# Minibinder design against a Bacillota DUF4926 domain-containing protein

The site on this DUF4926 domain-containing protein from Bacillota poses a problem of mixed chemistry. Its strands expose leucine, isoleucine and valine side chains, bordered by acidic residues and glycine-containing loops. A binder has to cover the nonpolar surface while accommodating the charges and backbone groups around it.

Target sequence, possibly one domain of the full protein: MSFIELDTVVILKDYPNEGLKKGDIGVVVSVHTVPNEAYEIEFVDDEGKTKSIIVLEPHEIEKYVG

Starting design, a helical minibinder of 83 residues: MSSLLRSSRFRRLLRRVIAVVPIIIKKGGEPDDEKNAAVIEKIIDEMSDEEIDAAIEYFREELSPKHFEKLLRVVNRVKARRQ

The predicted pose of the binder on its target:
């Protein structure tokens, strides 16, 4: 299991329909293992309000190192 | 700290602060800059005193000492207003 809840991650490509760009930072909401390893990730706007929550696979994200 | 971390409400509020701090830093800002502090304070204002204390302990372990001290200044302003 690559990530756990509350980990910060960065996305490795753009998600234009979500208004997200490569390098945007999100936080793991939950971890899924069925049918495959996947992560619910929350992104916030500049005001700290939820912008979107999307499900991504491990290869689409990387652990954020500040 | 462990009982509050089981609270879905607390985790949601905590996640918002967790998410916004790296965004501020990535843009070259600091948590205690006026505009950035206002954003953080708005989220912290939704927390109880017990939730605030739990959040402080989480960030003490997760942030660099420099960033933790700046975050703590912001959090303490909220706590002071509640006096």
């Amino acid at each position: 299991m690559s990530f756990i809840e509350l980990d910060t991650v960065v996305i490795l490509k753009d998600y234009p329909n979500e208004g997200l760009k490569k390098g945007d930072i999100g936080v793991v909401v939950s971890v899924h293992t069925v049918p495959n390893e996947a992560y619910e990730i929350e992104f916030v706007d500049d005001e700290g309000k939820t912008k979107s929550i999307i499900v991504l696979e491990p290869h689409e994200i990387e652990k954020y190192v500040g | 700290m462990s009982s509050l971390l089981r609270s879905s409400r607390f985790r949601r509020l905590l996640r918002r602060v967790i998410a916004v701090v790296p965004i501020i830093i990535k843009k070259g800002g600091e948590p205690d800059d006026e505009k950035n502090a206002a954003v953080i304070e708005k989220i912290i204002d939704e927390m109880s005193d017990e939730e605030i204390d739990a959040a402080i302990e989480y960030f003490r372990e997760e942030l660099s000492p420099k960033h933790f001290e700046k975050l703590l200044r912001v959090v303490n302003r909220v706590k002071a207003r509640r006096q």

Every structure and effect on binding described here is computed by prediction, and none is measured.

At the start, the binder's second helix makes most of the contacts. Its R15, I18, A19 and P22 lie across target L6, I25, V27, V29, V44 and Y64, while its R11, R15 and K27 pair with target E5, E42 and D46, respectively. Each round makes one substitution in the template, the best design so far, and is judged against it.

Round 1. With A to I at position 19, the design is expected to be a much weaker binder. In the template, this alanine in helix 2 rests against target V44. The variant has no reliably predicted binding arrangement, so its contacts cannot be interpreted. Isoleucine branches at the β carbon, next to the backbone, and that shape may fit poorly here. A19 stays.

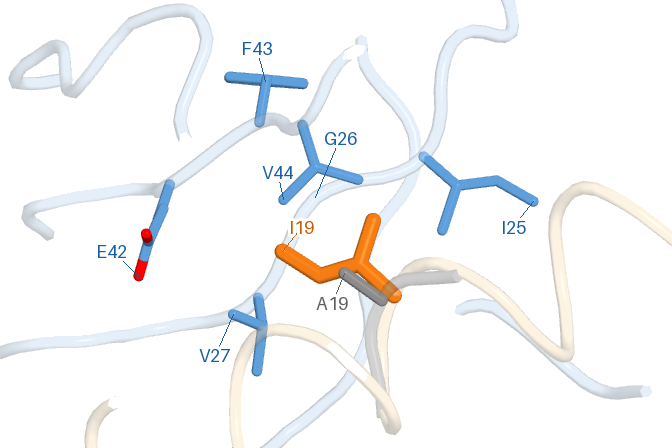
A to I at binder position 19, with the old side chain gray, the new one orange, and target residues including I25, V27 and V44 blue. Only one of the repeated predictions is pictured each time, with dashes for its possible hydrogen bonds; the text goes by what most predictions agree on, which may be fewer bonds.

Round 2. Changing K to M at position 27 is expected to give a weaker binder. The lysine, in helix 2, forms a salt bridge with target D46, whereas methionine finds no lasting partner. Binder K26 gains contact with target I25, but this apparently does not make up for the lost charge pair. K27 is retained.

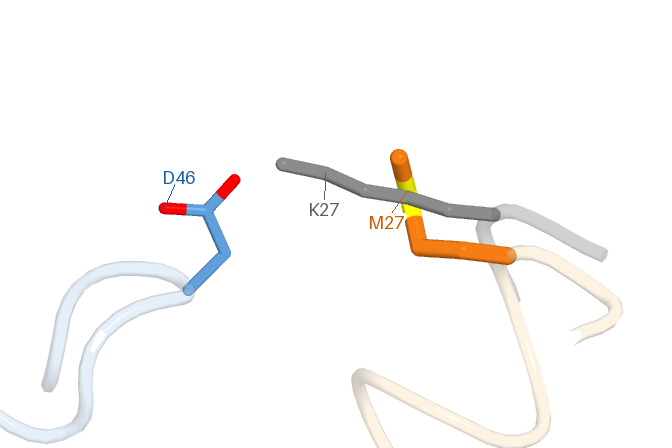
K to M at binder position 27, shown with target D46.

Round 3. The substitution E to P at position 34 is expected to make a stronger binder. Neither residue at this helix 3 position touches the target consistently, although binder L14 now meets target L6. Any benefit is probably indirect. Proline restricts the backbone, and removing a glutamate could ease repulsion from an acidic target, but the contacts establish neither explanation. P34 enters the template.

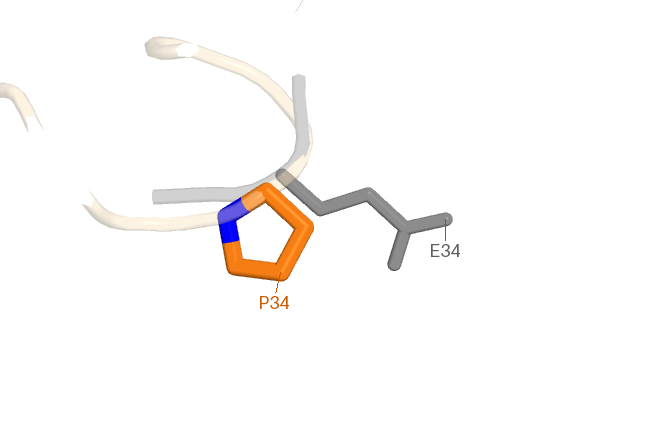
E to P at binder position 34, with no target residue close enough to draw.

Round 4. A much weaker binder is expected from R to V at position 16. From helix 2, the arginine hydrogen-bonds to the backbone of target G48. Valine touches that glycine but has no side-chain donor. Binder I23 gains contact with target V44 and D46, while binder A19 and V20 lose their hold on target V44 and G48. The missing hydrogen bond is a plausible cause, and R16 is kept.

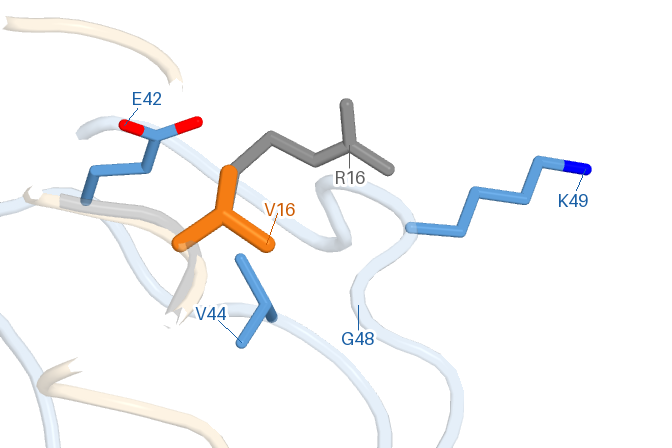
R to V at binder position 16, shown with target E42, V44, G48 and K49.

Round 5. The design carrying K to L at position 26 is expected to be a much weaker binder. This helix 2 lysine donates a hydrogen bond to the backbone of target G23. Leucine instead lies against target I25. The exchange suggests that a long side chain with a polar tip is worth more here than added nonpolar contact. The template keeps K26.

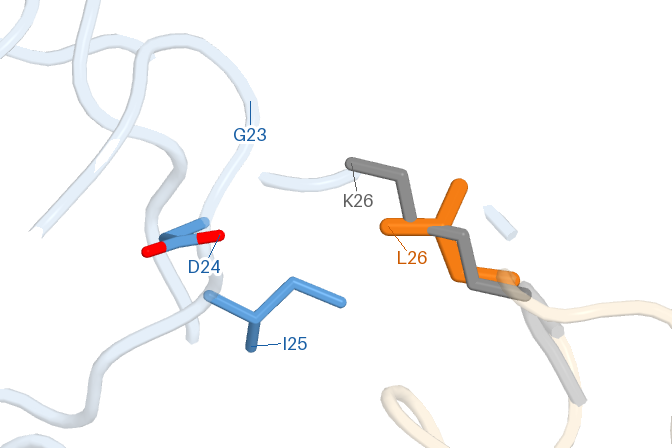
K to L at binder position 26, shown with target G23, D24 and I25.

Round 6. After R to K at position 16, the design is expected to bind about as well as the template. Lysine preserves the hydrogen bond to the target G48 backbone, and adds a salt bridge with target E42 and a hydrogen bond to target T50. Binder V20 loses contact with target G48. A long, positive donor seems to be sufficient, since the additional polar contacts bring no clear gain. R16 remains.

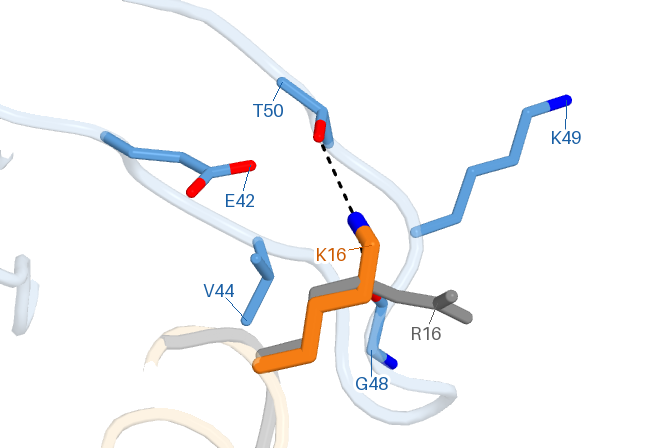
R to K at binder position 16, shown with target residues including E42, G48 and T50.

Round 7. Substituting I to A at position 56 is expected to yield a stronger binder. The position lies in helix 4 and has no persistent contact with the target before or after, so the contacts do not explain the result. Alanine favors helices and might let the binder's own fold settle differently. A56 joins P34 in the template.

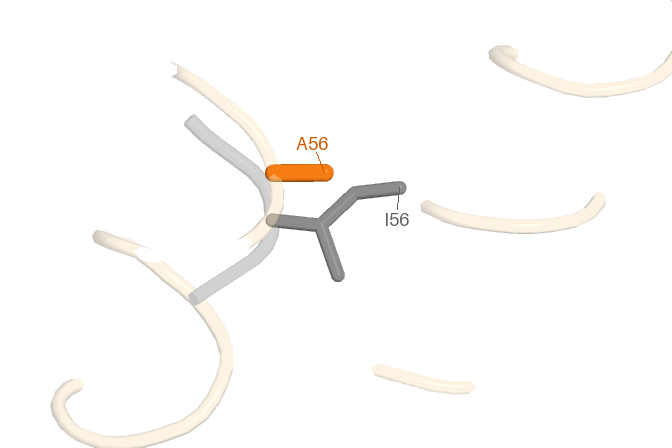
I to A at binder position 56, with no target residue near enough to show.

Round 8. With A to V at position 19, a weaker binder is expected. Alanine touches target V44, and valine extends that contact to target I25, G26 and V27. Covering more of the target is therefore no guarantee of improvement. Like isoleucine, valine is β-branched, which may strain the helix or crowd the backbone against the target's strands. A19 is retained.

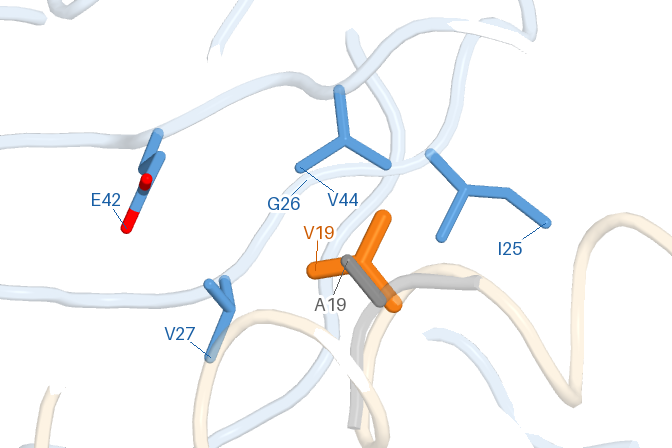
A to V at binder position 19, shown with target I25, G26, V27, E42 and V44.

Round 9. The change R to K at position 60 leaves expected binding essentially unchanged. Neither side chain engages the target steadily from this part of helix 4. Both are long and positive, so a neutral result is chemically reasonable. The template keeps R60.

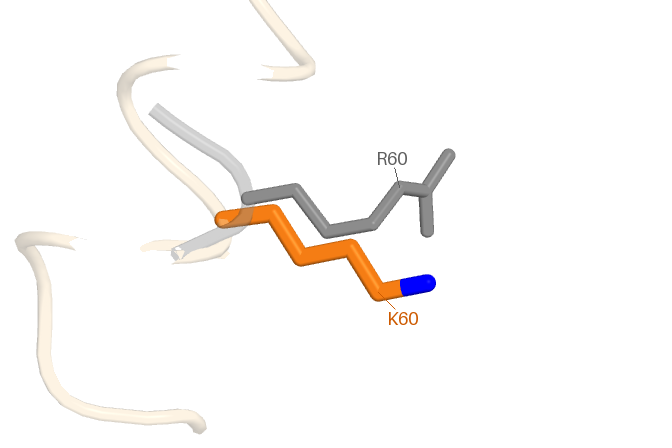
R to K at binder position 60, with no target residue close enough to draw.

Round 10. The variant with I to L at position 23 is expected to be a weaker binder. In helix 2, the isoleucine sits against target I25, whereas leucine only grazes target I25, V44, D45 and D46. The two side chains have the same composition, which points to shape: moving the branch outward seems to trade a snug contact for glancing ones. I23 stays.

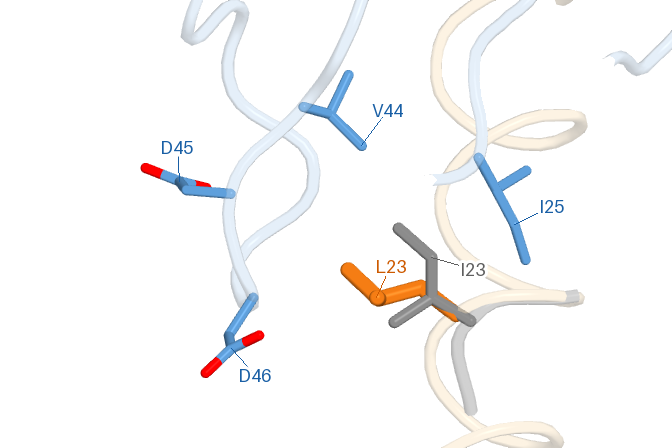
I to L at binder position 23, shown with target I25, V44, D45 and D46.

Round 11. Changing L to V at position 14 is expected to produce a much weaker binder. Leucine reaches target L6 from helix 2, and the shorter valine loses that contact. Binder Y58 now leans on target L6 but gives up a hydrogen bond to target T8, and binder E62 comes near the like-charged target D7. Shortening this side chain appears to disturb the neighboring interface as well. L14 is kept.

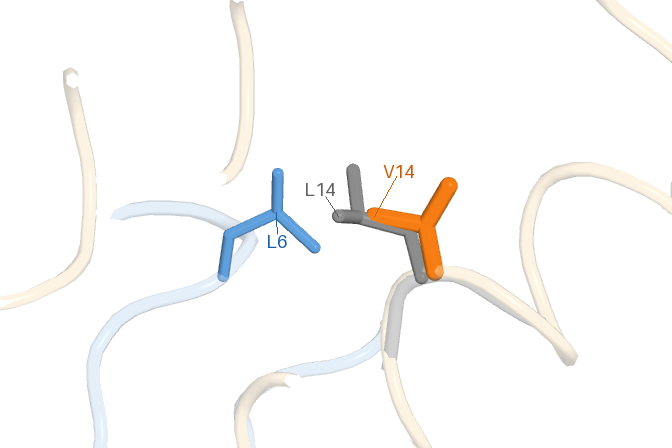
L to V at binder position 14, shown with target L6.

Round 12. With R to M at position 16, the design is expected to be a much weaker binder. Methionine touches target G48 but cannot donate the hydrogen bond to its backbone. Binder V20 also leaves that glycine, while binder E62 gains a salt bridge with target K63. Taken with valine and lysine, this suggests that length alone is insufficient and that the positive, hydrogen-bonding tip matters. R16 remains.

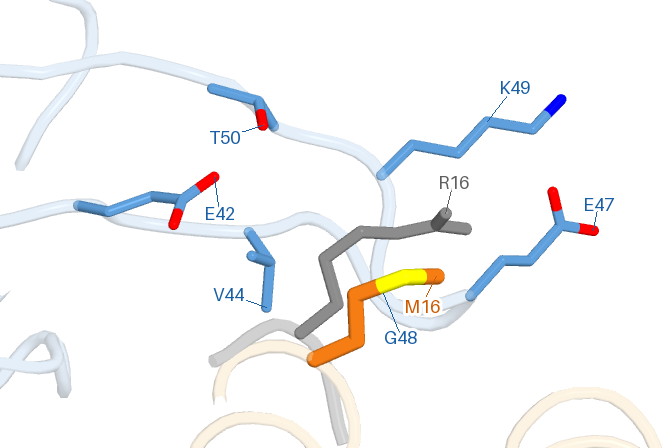
R to M at binder position 16, shown with target residues including E42, G48 and T50.

Round 13. A weaker binder is expected from E to W at position 62. The glutamate, in helix 4, makes only marginal contact with target K63. Tryptophan lies against target Y64 and G66 instead. A negative charge near the target's lysine may suit this edge better than a bulky ring, although so light an original contact leaves the reason uncertain. E62 is retained.

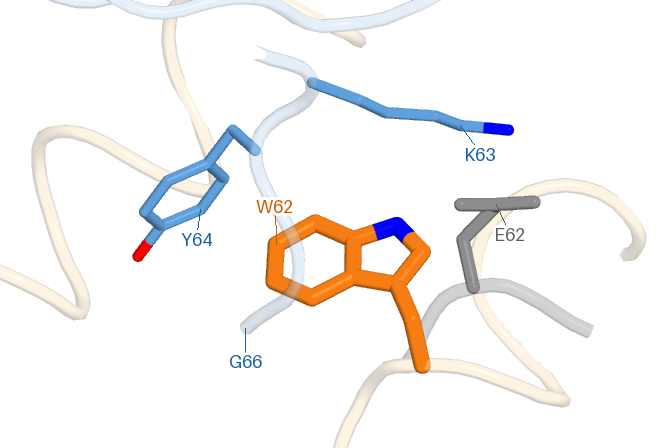
E to W at binder position 62, shown with target K63, Y64 and G66.

Round 14. The substitution K to F at position 27 is expected to make a much weaker binder. The salt bridge with target D46 disappears, and the ring gains no stable contact in return. As with methionine, a nonpolar side chain seems poorly matched to this acidic loop. The template keeps K27.

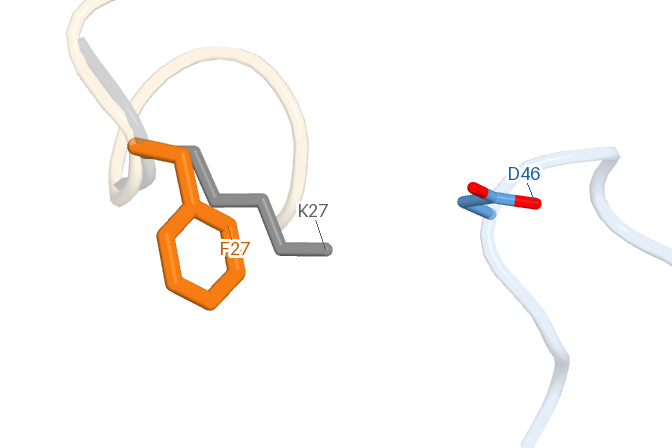
K to F at binder position 27, shown with target D46.

Round 15. The design with I to S at position 18 is expected to be a much weaker binder. Isoleucine covers target L6 and V27 from helix 2, while serine merely brushes target T8 and V27. Binder P22 gains contact with target T8, and binder V20 loses target G48. A small polar residue probably leaves the hydrophobic patch poorly covered. I18 stays.

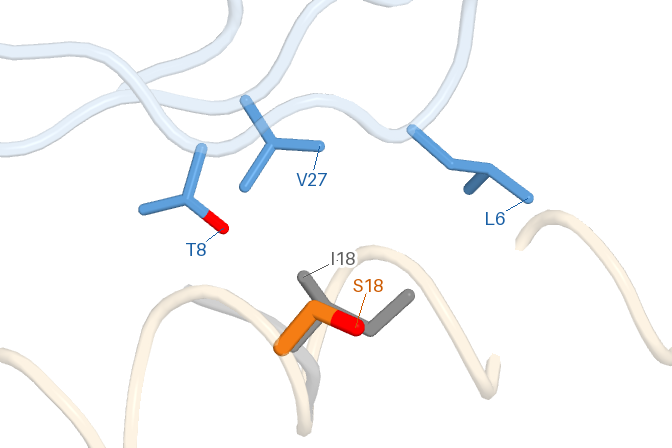
I to S at binder position 18, shown with target L6, T8 and V27.

Round 16. Changing R to Q at position 15 is expected to give a weaker binder. This helix 2 arginine lays its chain across target V27 and V29 and forms a salt bridge with target E42. Glutamine keeps only the V29 contact, and the pairing of binder R11 with target E5 is lost too. Both reach and charge probably contribute, though this substitution cannot separate them. R15 is kept.

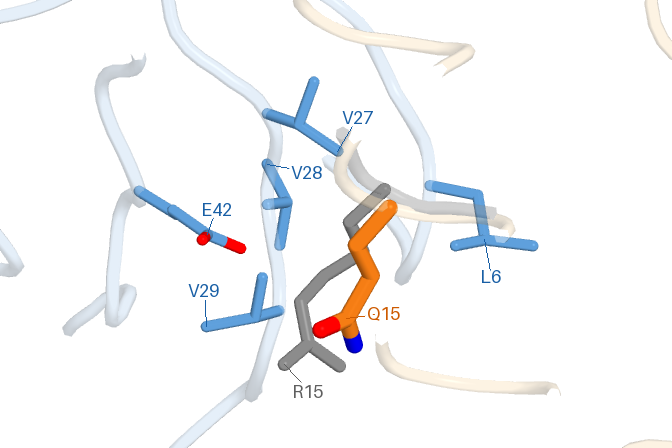
R to Q at binder position 15, shown with target L6, V27, V28, V29 and E42.

Round 17. With A to L at position 19, expected binding is about the same as the template's. Leucine keeps the contact with target V44 and spreads over target I25, G26, V27, E42 and F43. Elsewhere, binder V20 loses target G48, and binder Y58 loses its hydrogen bond to target T8. Since leucine is tolerated, β-branching explains the valine and isoleucine results better than size does. A19 remains.

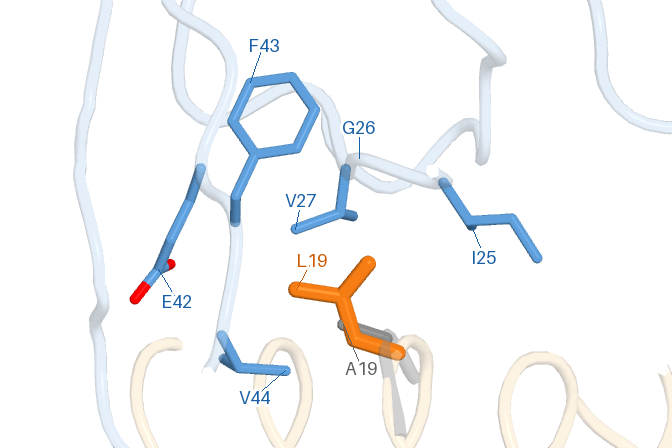
A to L at binder position 19, shown with target I25, G26, V27, E42, F43 and V44.

Round 18. The variant with P to M at position 22 is expected to be a stronger binder. Proline touches target I25 and Y64, and methionine keeps both while reaching target T8. Binder I25 gains contact with target G66, and binder K26 with target V10 and G23, although binder V20 loses target G48. The flexible side chain may fill this surface better, and replacing proline also restores a backbone hydrogen-bond donor within helix 2. M22 enters the template.

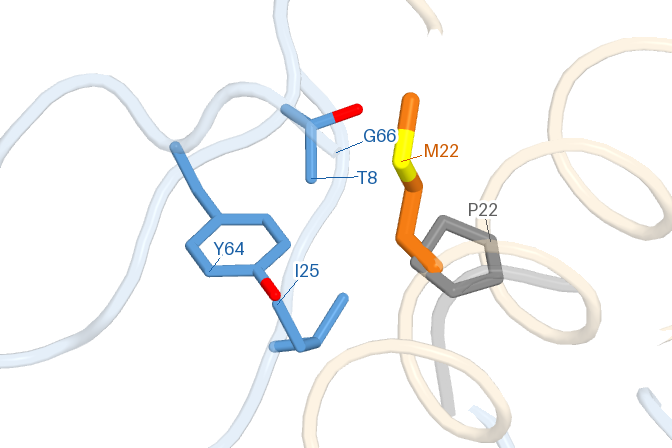
P to M at binder position 22, shown with target T8, I25, Y64 and G66.

Round 19. After I to Q at position 18, the design is expected to be a weaker binder. Glutamine still touches target V27, but exchanges nonpolar contact with target L6 for hydrogen bonds to the L6 backbone and to target T8. Binder R11 and R15 gain contact with target E5 and L6, respectively. However, binder K26 loses close contact with target G23 and a backbone hydrogen bond to target Y64, and binder E62 loses its salt bridge with target K63. As with serine, polar chemistry seems a poor replacement for hydrophobic cover. I18 stays.

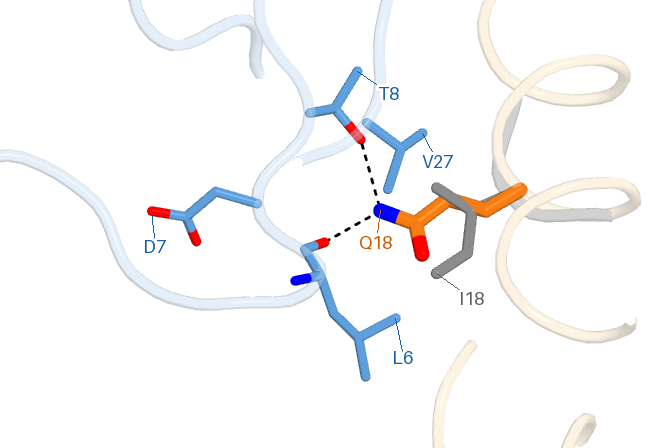
I to Q at binder position 18, shown with target L6, D7, T8 and V27.

The best design overall comes from round 18 and carries E to P at position 34, I to A at position 56 and P to M at position 22. It has a confidently predicted interface and is expected to be a much stronger binder than the starting design.

Final sequence: MSSLLRSSRFRRLLRRVIAVVMIIIKKGGEPDDPKNAAVIEKIIDEMSDEEIDAAAEYFREELSPKHFEKLLRVVNRVKARRQ

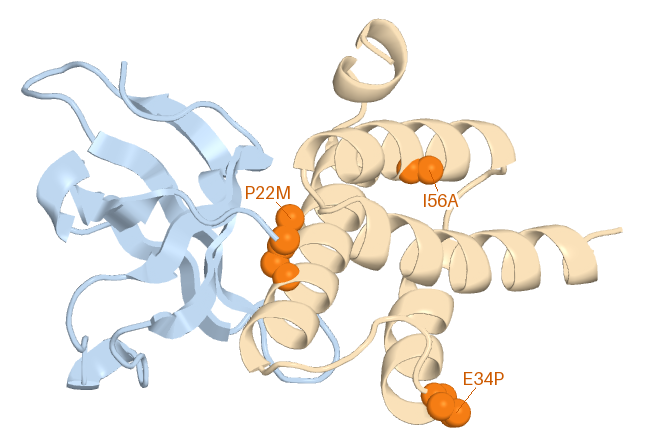
The whole final complex, with the target pale blue, the binder pale orange and the side chains that differ from the start as orange spheres.

For this target, the predictions favor a helix that lays well-fitted nonpolar side chains across the strands. Binder L14 and I18 cover target L6, with I18 also on V27. Binder M22 spans target T8, I25 and Y64, and binder I23 adds to the contact with target I25. Position 19, facing target V44, accepts alanine or leucine.

Around that core, the predictions favor long, positive side chains: binder R15 for target E42, R or K at position 16 for the target G48 backbone, and K26 for the target G23 backbone. Lysine is also preferred at position 27, although its salt bridge with target D46 is not evident in the final complex. Binder R11 pairs with target E5 and binder E62 with target K63, while binder residues 62, 64 and 67 hydrogen-bond to the target G66 backbone. Away from the interface, P34 and A56 are favored for reasons the contacts leave open.

The predictions argue against nonpolar replacements at binder positions 16, 26 and 27, polar ones at 18, and β-branched ones at 19. They also disfavor shortening L14, giving up the charge and reach of R15, and placing leucine at 23 or tryptophan at 62.